Researcher: This site on an AAA family ATPase from Herbaspirillum mixes greasy side chains with charged ones. How does a small helical binder cover the first kind without leaving the second short of partners?

The target sequence: MSRFFLLHESFRLLIADNVLPILAGRLISTLLAELKWRGFAVVEEPGRRVVAAEMRSGGMALPWIDMVAFVHRVIRLALDDLNAAQASLGPVFFDRGLVDALSALASLTKEKPDEIWVNNACTYHRCAFMIPPWPEIYVQDSERRHDFKQALSEYNRLIGAYPAYGYDLRTVPKLPVSQRADFILDQLNGLSQ

The starting minibinder, 63 residues: SRMAEIKEAFEEVEDFHERNFPNGPLADEESGEGKAAMRKQDELEAKFLRLIKEFQAEREAAQ

This is the structural model for those sequences.
């Protein structure tokens, strides 16, 4: 049984209007930070890391410049993350991964994904934890309400994509971050029994 | 340039978070200071997004 758990947080502050959102959630996840503080191995969201690397190097594989090139870089980084995670001994929590990146690629192009990519996307733990967008975050003005519609559209796409790769979805309830981490860990205890 | 502004806004988000949430969110989230820091984080991220949208609009207008 894989110990590599996918998390998907839908708190979308970085949604490009004309392309399906690739920079998902906050730039920096508080749930992931809580799990790390509790001593779990975590893998940070790869899209943000690609953005940081591209801006440092002067590269053009940025989602606001070349979204397809960006997504290919995200796929490569997510593959490297899976390989690196083999060294960890316990559960590893991924803030997004190959499923998210391949779903984004399919929404952008008719390109068939490499078989190696698809095979690796099926190797996470079968229980994926989903944090849907909460409307209260988006109701402060008309721009934020528009962002909610885009976040919800992305979320709805992904709740279809994850099961297509063989994943069972568990919705994380709207709670303070410490209690969201408690929920996830309680679910893991139920799985080991 | 627009790219330089975008890069600076991105770095400001990362720098603010590192200074204000060094031990994770548990220590700060429920306090008045923690809530204020989260609001500032949201402002910095919104600035980053706005600059991206402006860049995209300018690039499309130039095409």
């Amino acid at each position: 049984m894989s110990r590599f758990f996918l998390l998907h947080e839908s708190f979308r502050l970085l949604i490009a209007d004309n392309v399906l959102p690739i920079l998902a959630g906050r730039l920096i996840s508080t749930l992931l930070a809580e799990l790390k503080w509790r001593g779990f191995a975590v893998v940070e969201e790869p899209g943000r890391r690609v953005v940081a690397a591209e801006m440092r190097s002067g590269g053009m594989a940025l989602p606001w410049i070349d979204m397809v090139a960006f997504v290919h870089r995200v796929i490569r980084l997510a593959l490297d993350d899976l390989n690196a995670a083999q060294a960890s001994l316990g559960p590893v929590f991924f803030d997004r991964g190959l499923v998210d990146a391949l779903s984004a690629l399919a929404s952008l192009t008719k390109e068939k994904p490499d078989e190696i990519w698809v095979n690796n996307a099926c190797t996470y733990h079968r229980c994926a934890f989903m944090i849907p967008p909460w409307p209260e975050i988006y109701v402060q003005d008309s721009e934020r309400r528009h962002d909610f519609k885009q976040a919800l559209s992305e979320y709805n796409r992904l709740i279809g994509a994850y099961p297509a790769y063989g994943y069972d979805l568990r919705t994380v309830p709207k709670l303070p971050v410490s209690q969201r981490a408690d929920f996830i860990l309680d679910q893991l205890n139920g799985l080991s029994q | 340039s627009r790219m330089a502004e975008i890069k600076e806004a991105f770095e400001e988000v990362e720098d603010f978070h590192e200074r204000n949430f060094p031990n994770g969110p548990l220590a700060d989230e429920e306090s008045g200071e923690g809530k204020a820091a989260m609001r500032k984080q949201d402002e910095l991220e919104a600035k980053f997004l706005r600059l991206i949208k402006e860049f995209q609009a300018e690039r499309e207008a130039a095409q």

Modeller: At the start, the binder's two helices lay nonpolar side chains against the target's L27, M55, W64 and I65, while its E14 and D42 pair with the target's R48 and R26. All structures and outcomes here are predictions, with no affinity measured. The reference is the best design so far, and each mutant is made from it and compared with it.

Researcher: What about L26→N in the binder's loop, with M38→S and I52→Y in helix 2?

Modeller: Computed binding goes down sharply, and the mutant cannot be placed reliably. M38 lay against the target's T30 and I52 against its W64, while L26 had no stable partner. Shrinking one contact and enlarging another may spoil the fit, but the swaps cannot be separated.

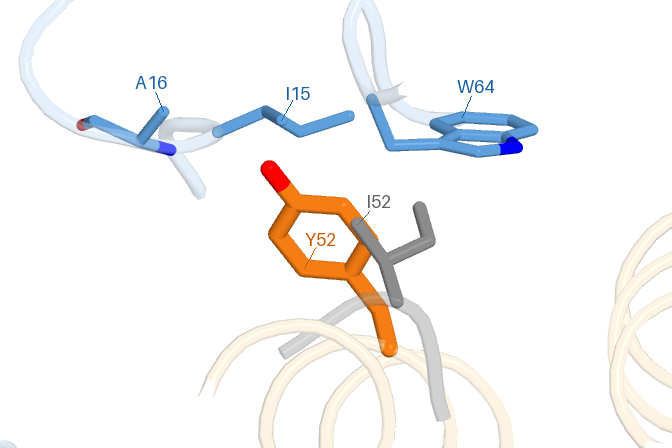
I52→Y near the target's I15, A16 and W64, with the old side chain gray, the new one orange and target residues blue. Dashes in these pictures mark polar contacts in a single prediction; the discussion ignores those that don't recur across predictions.

Researcher: And F10→L and H17→Q in helix 1, with P25→T in the loop?

Modeller: That scores below the reference. F10 rested on the target's R48, V51, A52 and M55, whereas leucine only grazes V51 and M55. Q17 keeps the target's I28, and position 25 moves from the target's T30 to W37. The binder shifts and loses its E14 salt bridge, perhaps because leucine underfills the ring's space.

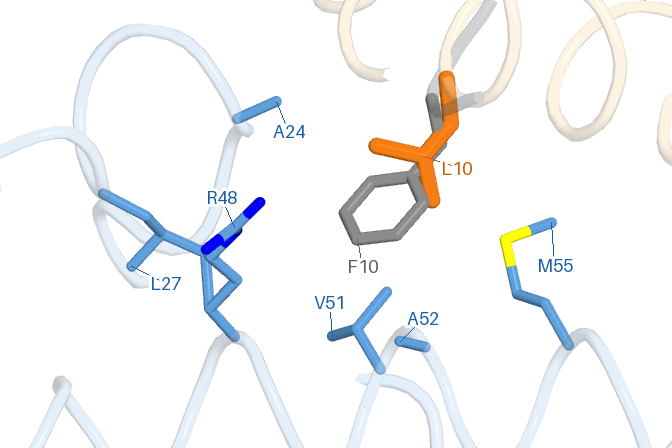
F10→L with the target's R48, V51, A52 and M55.

Researcher: How do I6→L and K7→I in helix 1 fare with Q56→E in helix 2?

Modeller: They are expected to reduce affinity greatly. L6 keeps the target's W64 but loses M55, and the binder's M3 leaves the target's I65. I7 and E56 retain the old contacts with the target's M55 and W64, respectively. These modest changes do not fully explain the drop.

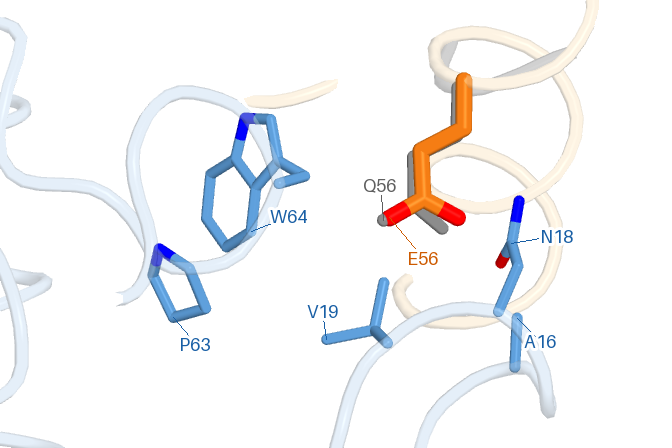
Q56→E with the target's P63 and W64.

Researcher: What happens with F10→M, E30→Q and F55→M?

Modeller: The mutant scores far below the reference, with no trustworthy placement. Loop residue E30 only brushed the target's P176, but F10 covered the patch around its V51, and F55, in helix 2, met its W64 and I65. Flexible methionines may be poor substitutes for those flat rings.

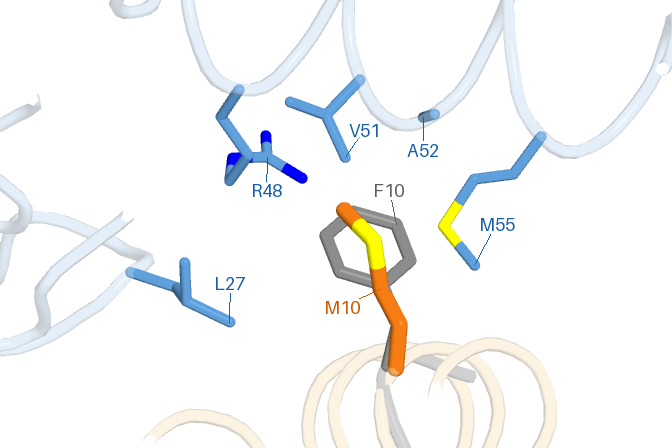
F10→M with the target's R48, V51, A52 and M55.

Researcher: Take A46→Y, K53→N and R59→E, all in helix 2.

Modeller: Computed binding goes down a long way. Y46 reaches the target's L14 and R144, but N53 gives up lysine's salt bridges to its E143 and D147, and E59 lacks arginine's hydrogen bond to its I65 backbone. The binder moves, drawing F55 off that isoleucine too. The losses seem to outweigh the gains.

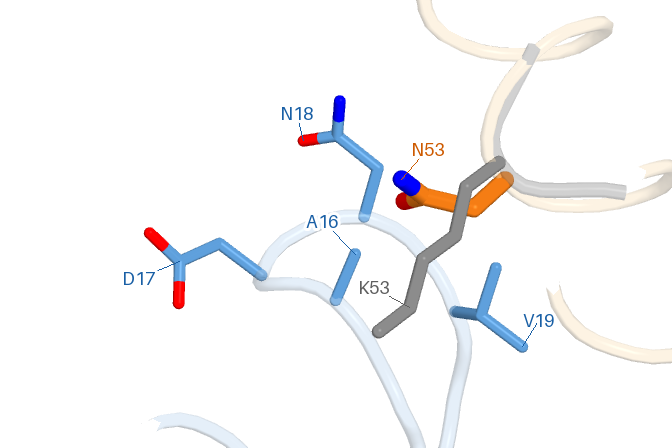
K53→N by the target's A16, D17, N18 and V19, with the old binder overlaid on the new pose.

Researcher: What of E30→R, L49→I and E60→D?

Modeller: Computed binding is about level. Position 30 still only skims the target's P176, and now Q179, while 49 and 60, in helix 2, have no lasting contact before or after. The binder's R59 lets go of the target's I65 at no evident cost.

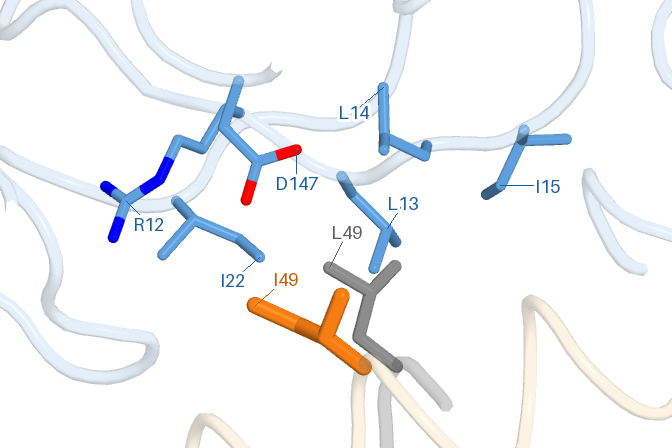
L49→I with the target's L13, L14, I15 and I22.

Researcher: And I6→S alone?

Modeller: It is expected to reduce affinity severely. Isoleucine sat against the target's M55 and W64, while serine hardly reaches M55, and the binder's M3 loses the target's I65. A small polar group probably leaves this greasy corner unfilled.

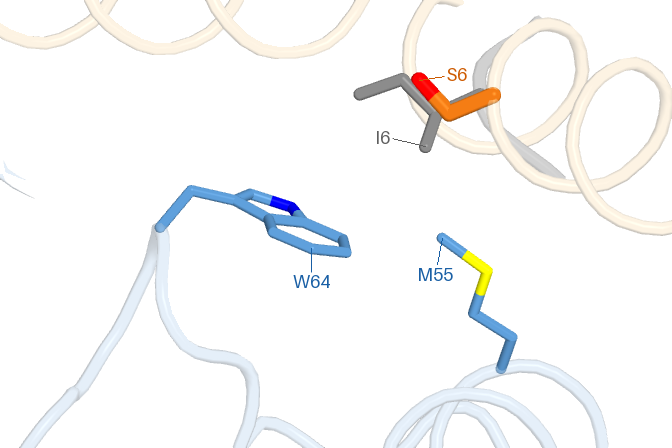
I6→S with the target's M55 and W64.

Researcher: Suppose F10→L, Q56→E and R59→E come together.

Modeller: That scores far below the reference. The binder settles in a different pose, with L10 on the target's I137 and Q140. E56 leaves the target's W64 and lies near its E136, a like charge, and E59 has no partner. The smaller residue at 10 and the added negative charge could both contribute.

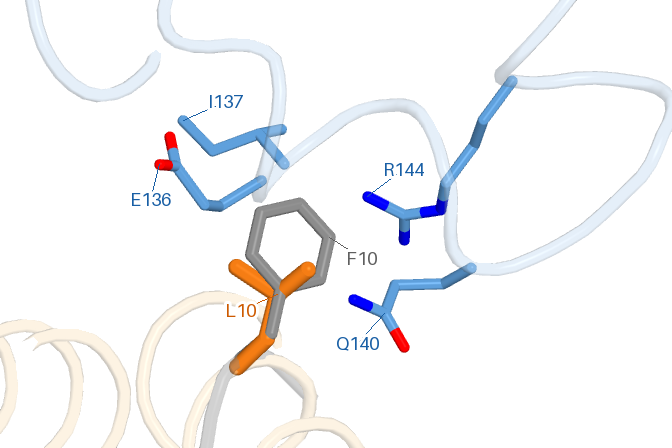
F10→L by the target's E136, I137, Q140 and R144, with the old binder overlaid on the new pose.

Researcher: How about P25→F, M38→L and I52→Q?

Modeller: Computed binding goes down. F25 trades the target's T30 for W37, and L38 barely reaches T30. Q52 keeps the target's W64 and hydrogen bonds to its A24 backbone, but the binder shifts and F55 leaves the target's I65. A new hydrogen bond need not mean a better interface.

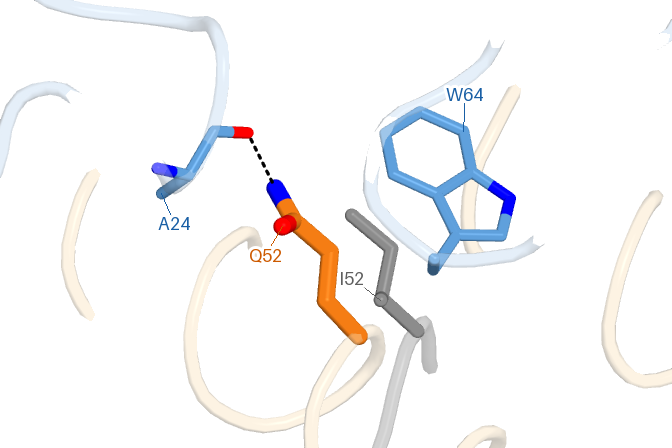
I52→Q with the target's A24 and W64.

Researcher: And E14→W, L49→N and R59→F?

Modeller: A large fall in computed binding follows. The salt bridge to the target's R48 and the hydrogen bond to its I65 backbone vanish, and neither new ring finds a steady partner. N49 just brushes the target's L23 in a shifted pose. Aromatic bulk apparently cannot stand in for those polar links.

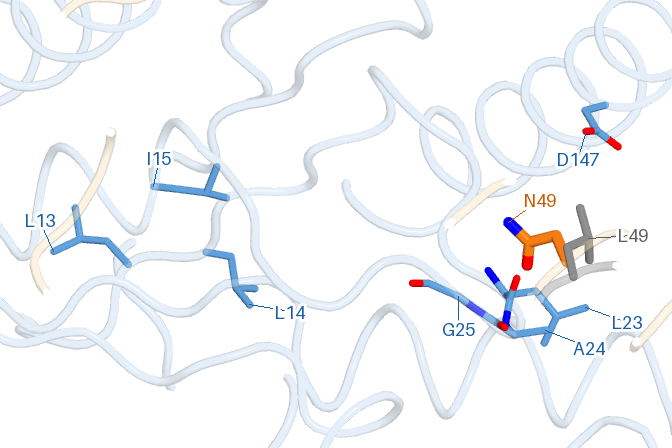
L49→N with the target's L23, A24 and G25.

Researcher: What does K53→R do by itself?

Modeller: It scores about even with the reference, which stays. Arginine keeps the salt bridge to the target's D147 but not E143, and the binder's D42 picks up the target's R144. Either positive side chain seems to suit this acidic spot.

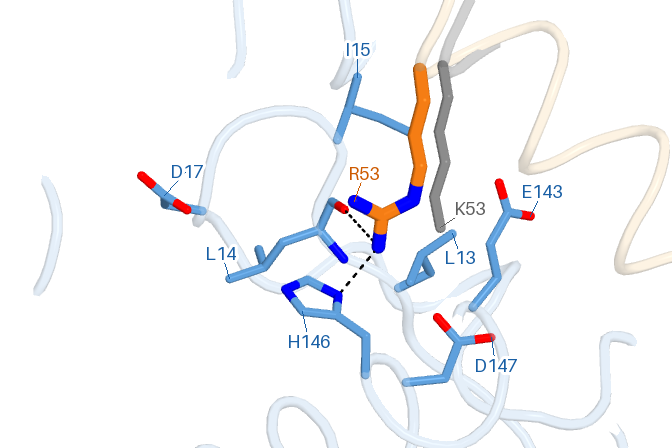
K53→R with the target's E143, H146 and D147.

Researcher: Consider L49→R, F55→S and R59→F.

Modeller: They are expected to reduce affinity. Unlike the leucine, R49 hydrogen bonds to the backbone of the target's L23 and G25, though it sits close to the like-charged R144. S55 and F59 make no stable contacts, and the binder's M3 slips off the target's I65. Uncovering the target's W64 and I65 plausibly costs more than R49 adds.

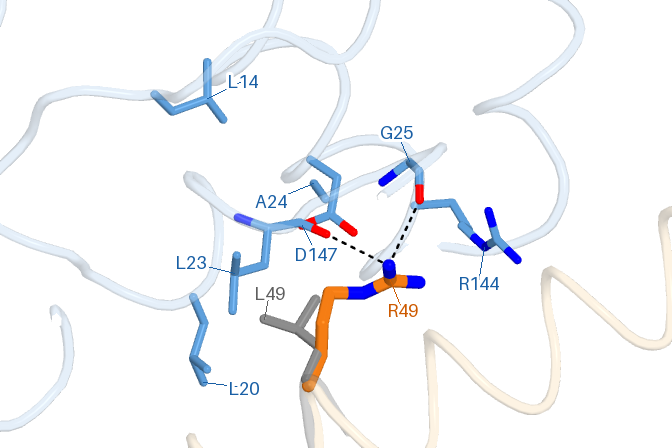
L49→R with the target's L23, A24, G25 and R144.

Researcher: And F10→V alone?

Modeller: It scores below the reference. Valine loses the ring's whole patch on the target, from R48 to M55, and only grazes its L23 as the binder shifts. This isolated swap suggests that being hydrophobic is insufficient here, and that size and shape matter.

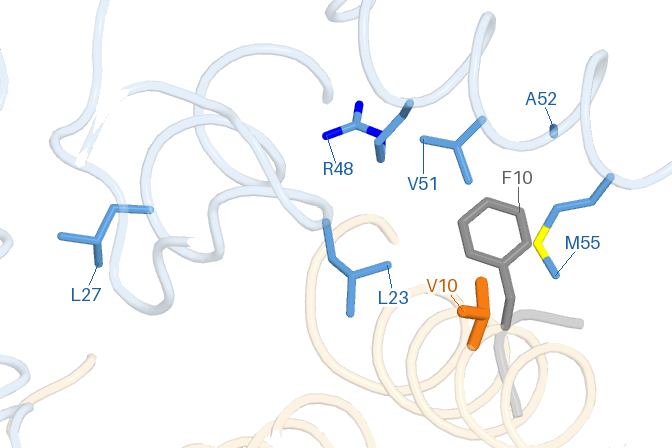
F10→V with the target's L23, R48, V51, A52 and M55.

Researcher: What about F10→E with E30→A and E60→Q?

Modeller: Computed binding goes down steeply, and no dependable pose emerges. E30 and E60 made little or no contact, so suspicion falls on the charge replacing a ring beside the target's V51 and M55. The nearby R48 of the target does not appear to compensate.

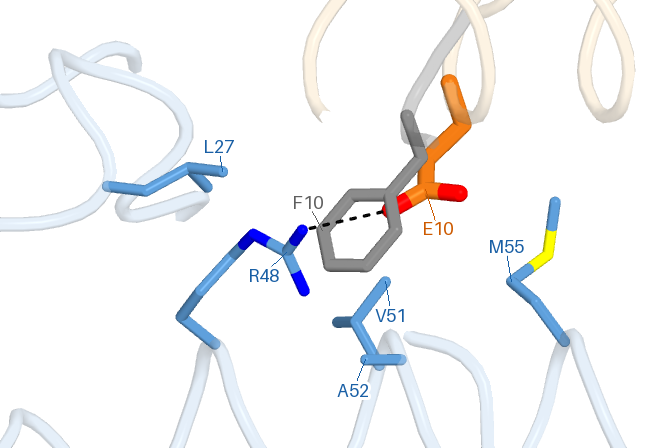
F10→E with the target's R48, V51, A52 and M55.

Researcher: How does I6→T fare?

Modeller: It is expected to reduce affinity, though less than serine. Threonine holds the target's W64 but loses M55. Its branched shape and methyl group probably preserve part of isoleucine's fit.

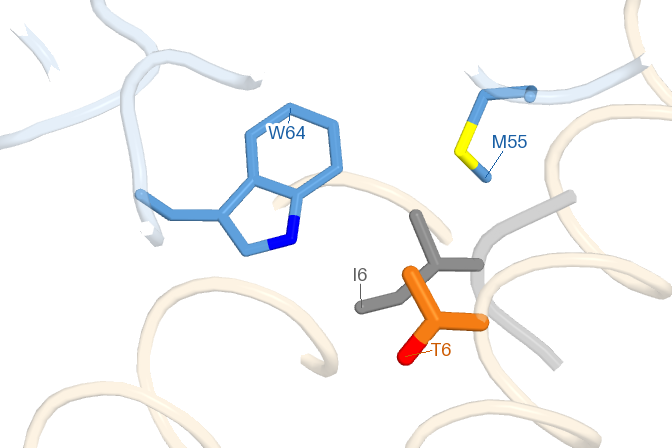
I6→T with the target's M55 and W64.

Researcher: And K7→Y?

Modeller: Computed binding goes down. Tyrosine lies against the target's M55 as lysine did, but the binder shifts and F55 loses the target's I65. The stiff ring may be harder to accommodate than a flexible chain.

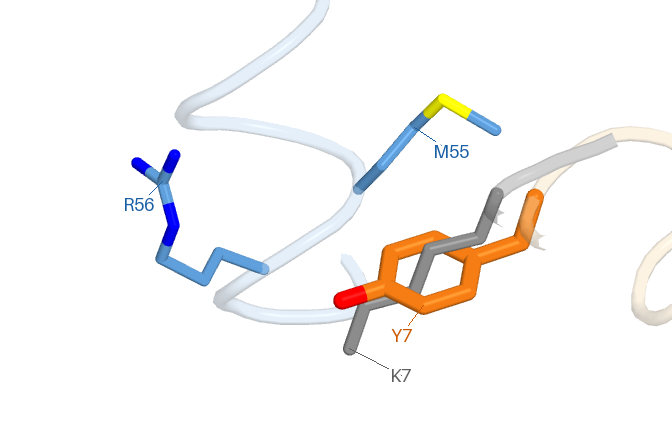
K7→Y with the target's M55 and R56.

Researcher: What happens with V13→G in helix 1, M38→F and L49→N?

Modeller: Computed binding goes up, and this mutant becomes the reference. G13 gives up valine's contact with the target's L27, position 38 moves from its T30 to R26, and N49 meets its L13. In the shifted pose, the binder's F21 gains the target's S29 and A33, and E29 gains its T30. A ring can lie favorably along arginine, and glycine may make room, but no swap is isolated. L49→N also appeared in a much poorer mutant.

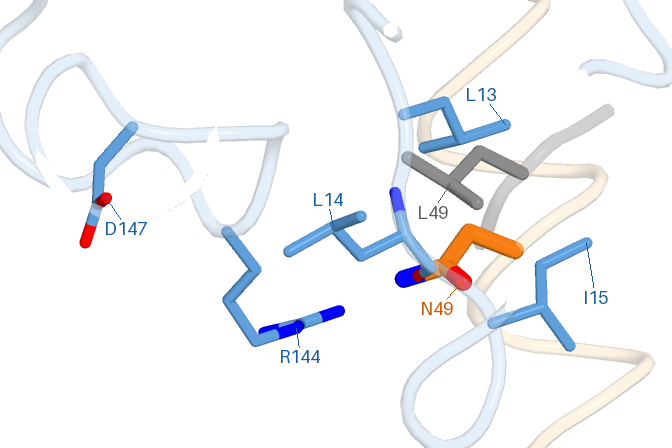
L49→N with the target's L13, L14, I15 and R144.

Researcher: On that background, what about A27→L in the binder's loop?

Modeller: It is expected to enhance affinity, so it is kept too. Like alanine, leucine only brushes the target's T30 and V177. Elsewhere, the binder's H17 gains hydrogen bonds to the target's E44 and R48, while F21 leaves its A33 and R59 leaves its I65. The benefit may be indirect, through how the loop settles, since the leucine's own contacts do not explain it.

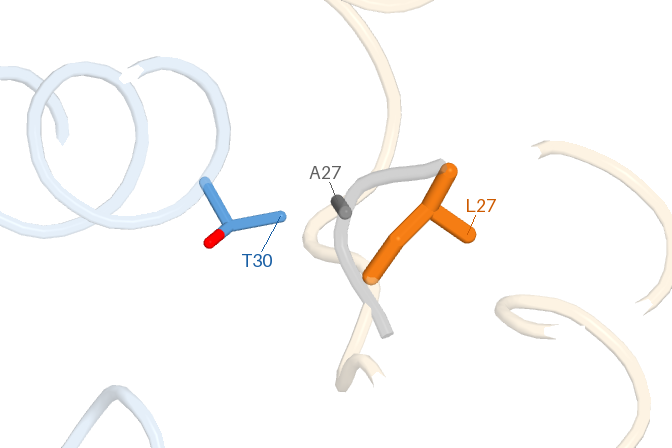
A27→L with the target's T30.

Researcher: Which design is best overall?

Modeller: That one, carrying V13→G, A27→L, M38→F and L49→N. It scores far above the start, with a confidently predicted interface.

Its sequence: SRMAEIKEAFEEGEDFHERNFPNGPLLDEESGEGKAAFRKQDELEAKFNRLIKEFQAEREAAQ

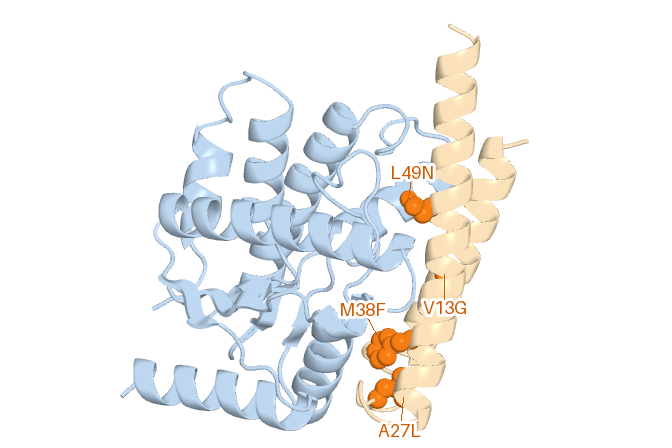
The whole final complex, with the target pale blue, the binder pale orange and side chains that differ from the start as orange spheres.

Researcher: So what does this target want from a binder?

Modeller: The predictions favor phenylalanine at binder position 10, against the target's R48, V51, A52 and M55, and isoleucine at 6, against its W64. Single swaps support both. The binder's M3, F48, I52 and F55 complete the nonpolar cover around the target's W64 and I65.

Around that, the best model pairs the binder's E14 and H17 with the target's R48, E29 with its R180, and D42 and E45 with its R12, with D42 also reaching its R26 and R144. The binder's F38 lies against the target's R26 and T30. G13, F38 and N49 are favored only as a set, and leucine at 27 on that background.

The predictions argue against smaller or polar residues at 6 and 10, against tyrosine at 7 and, less certainly, against losing the ring at 55 or the acid at 14. New contacts alone are a poor guide, since several mutants gain some and still score below the reference.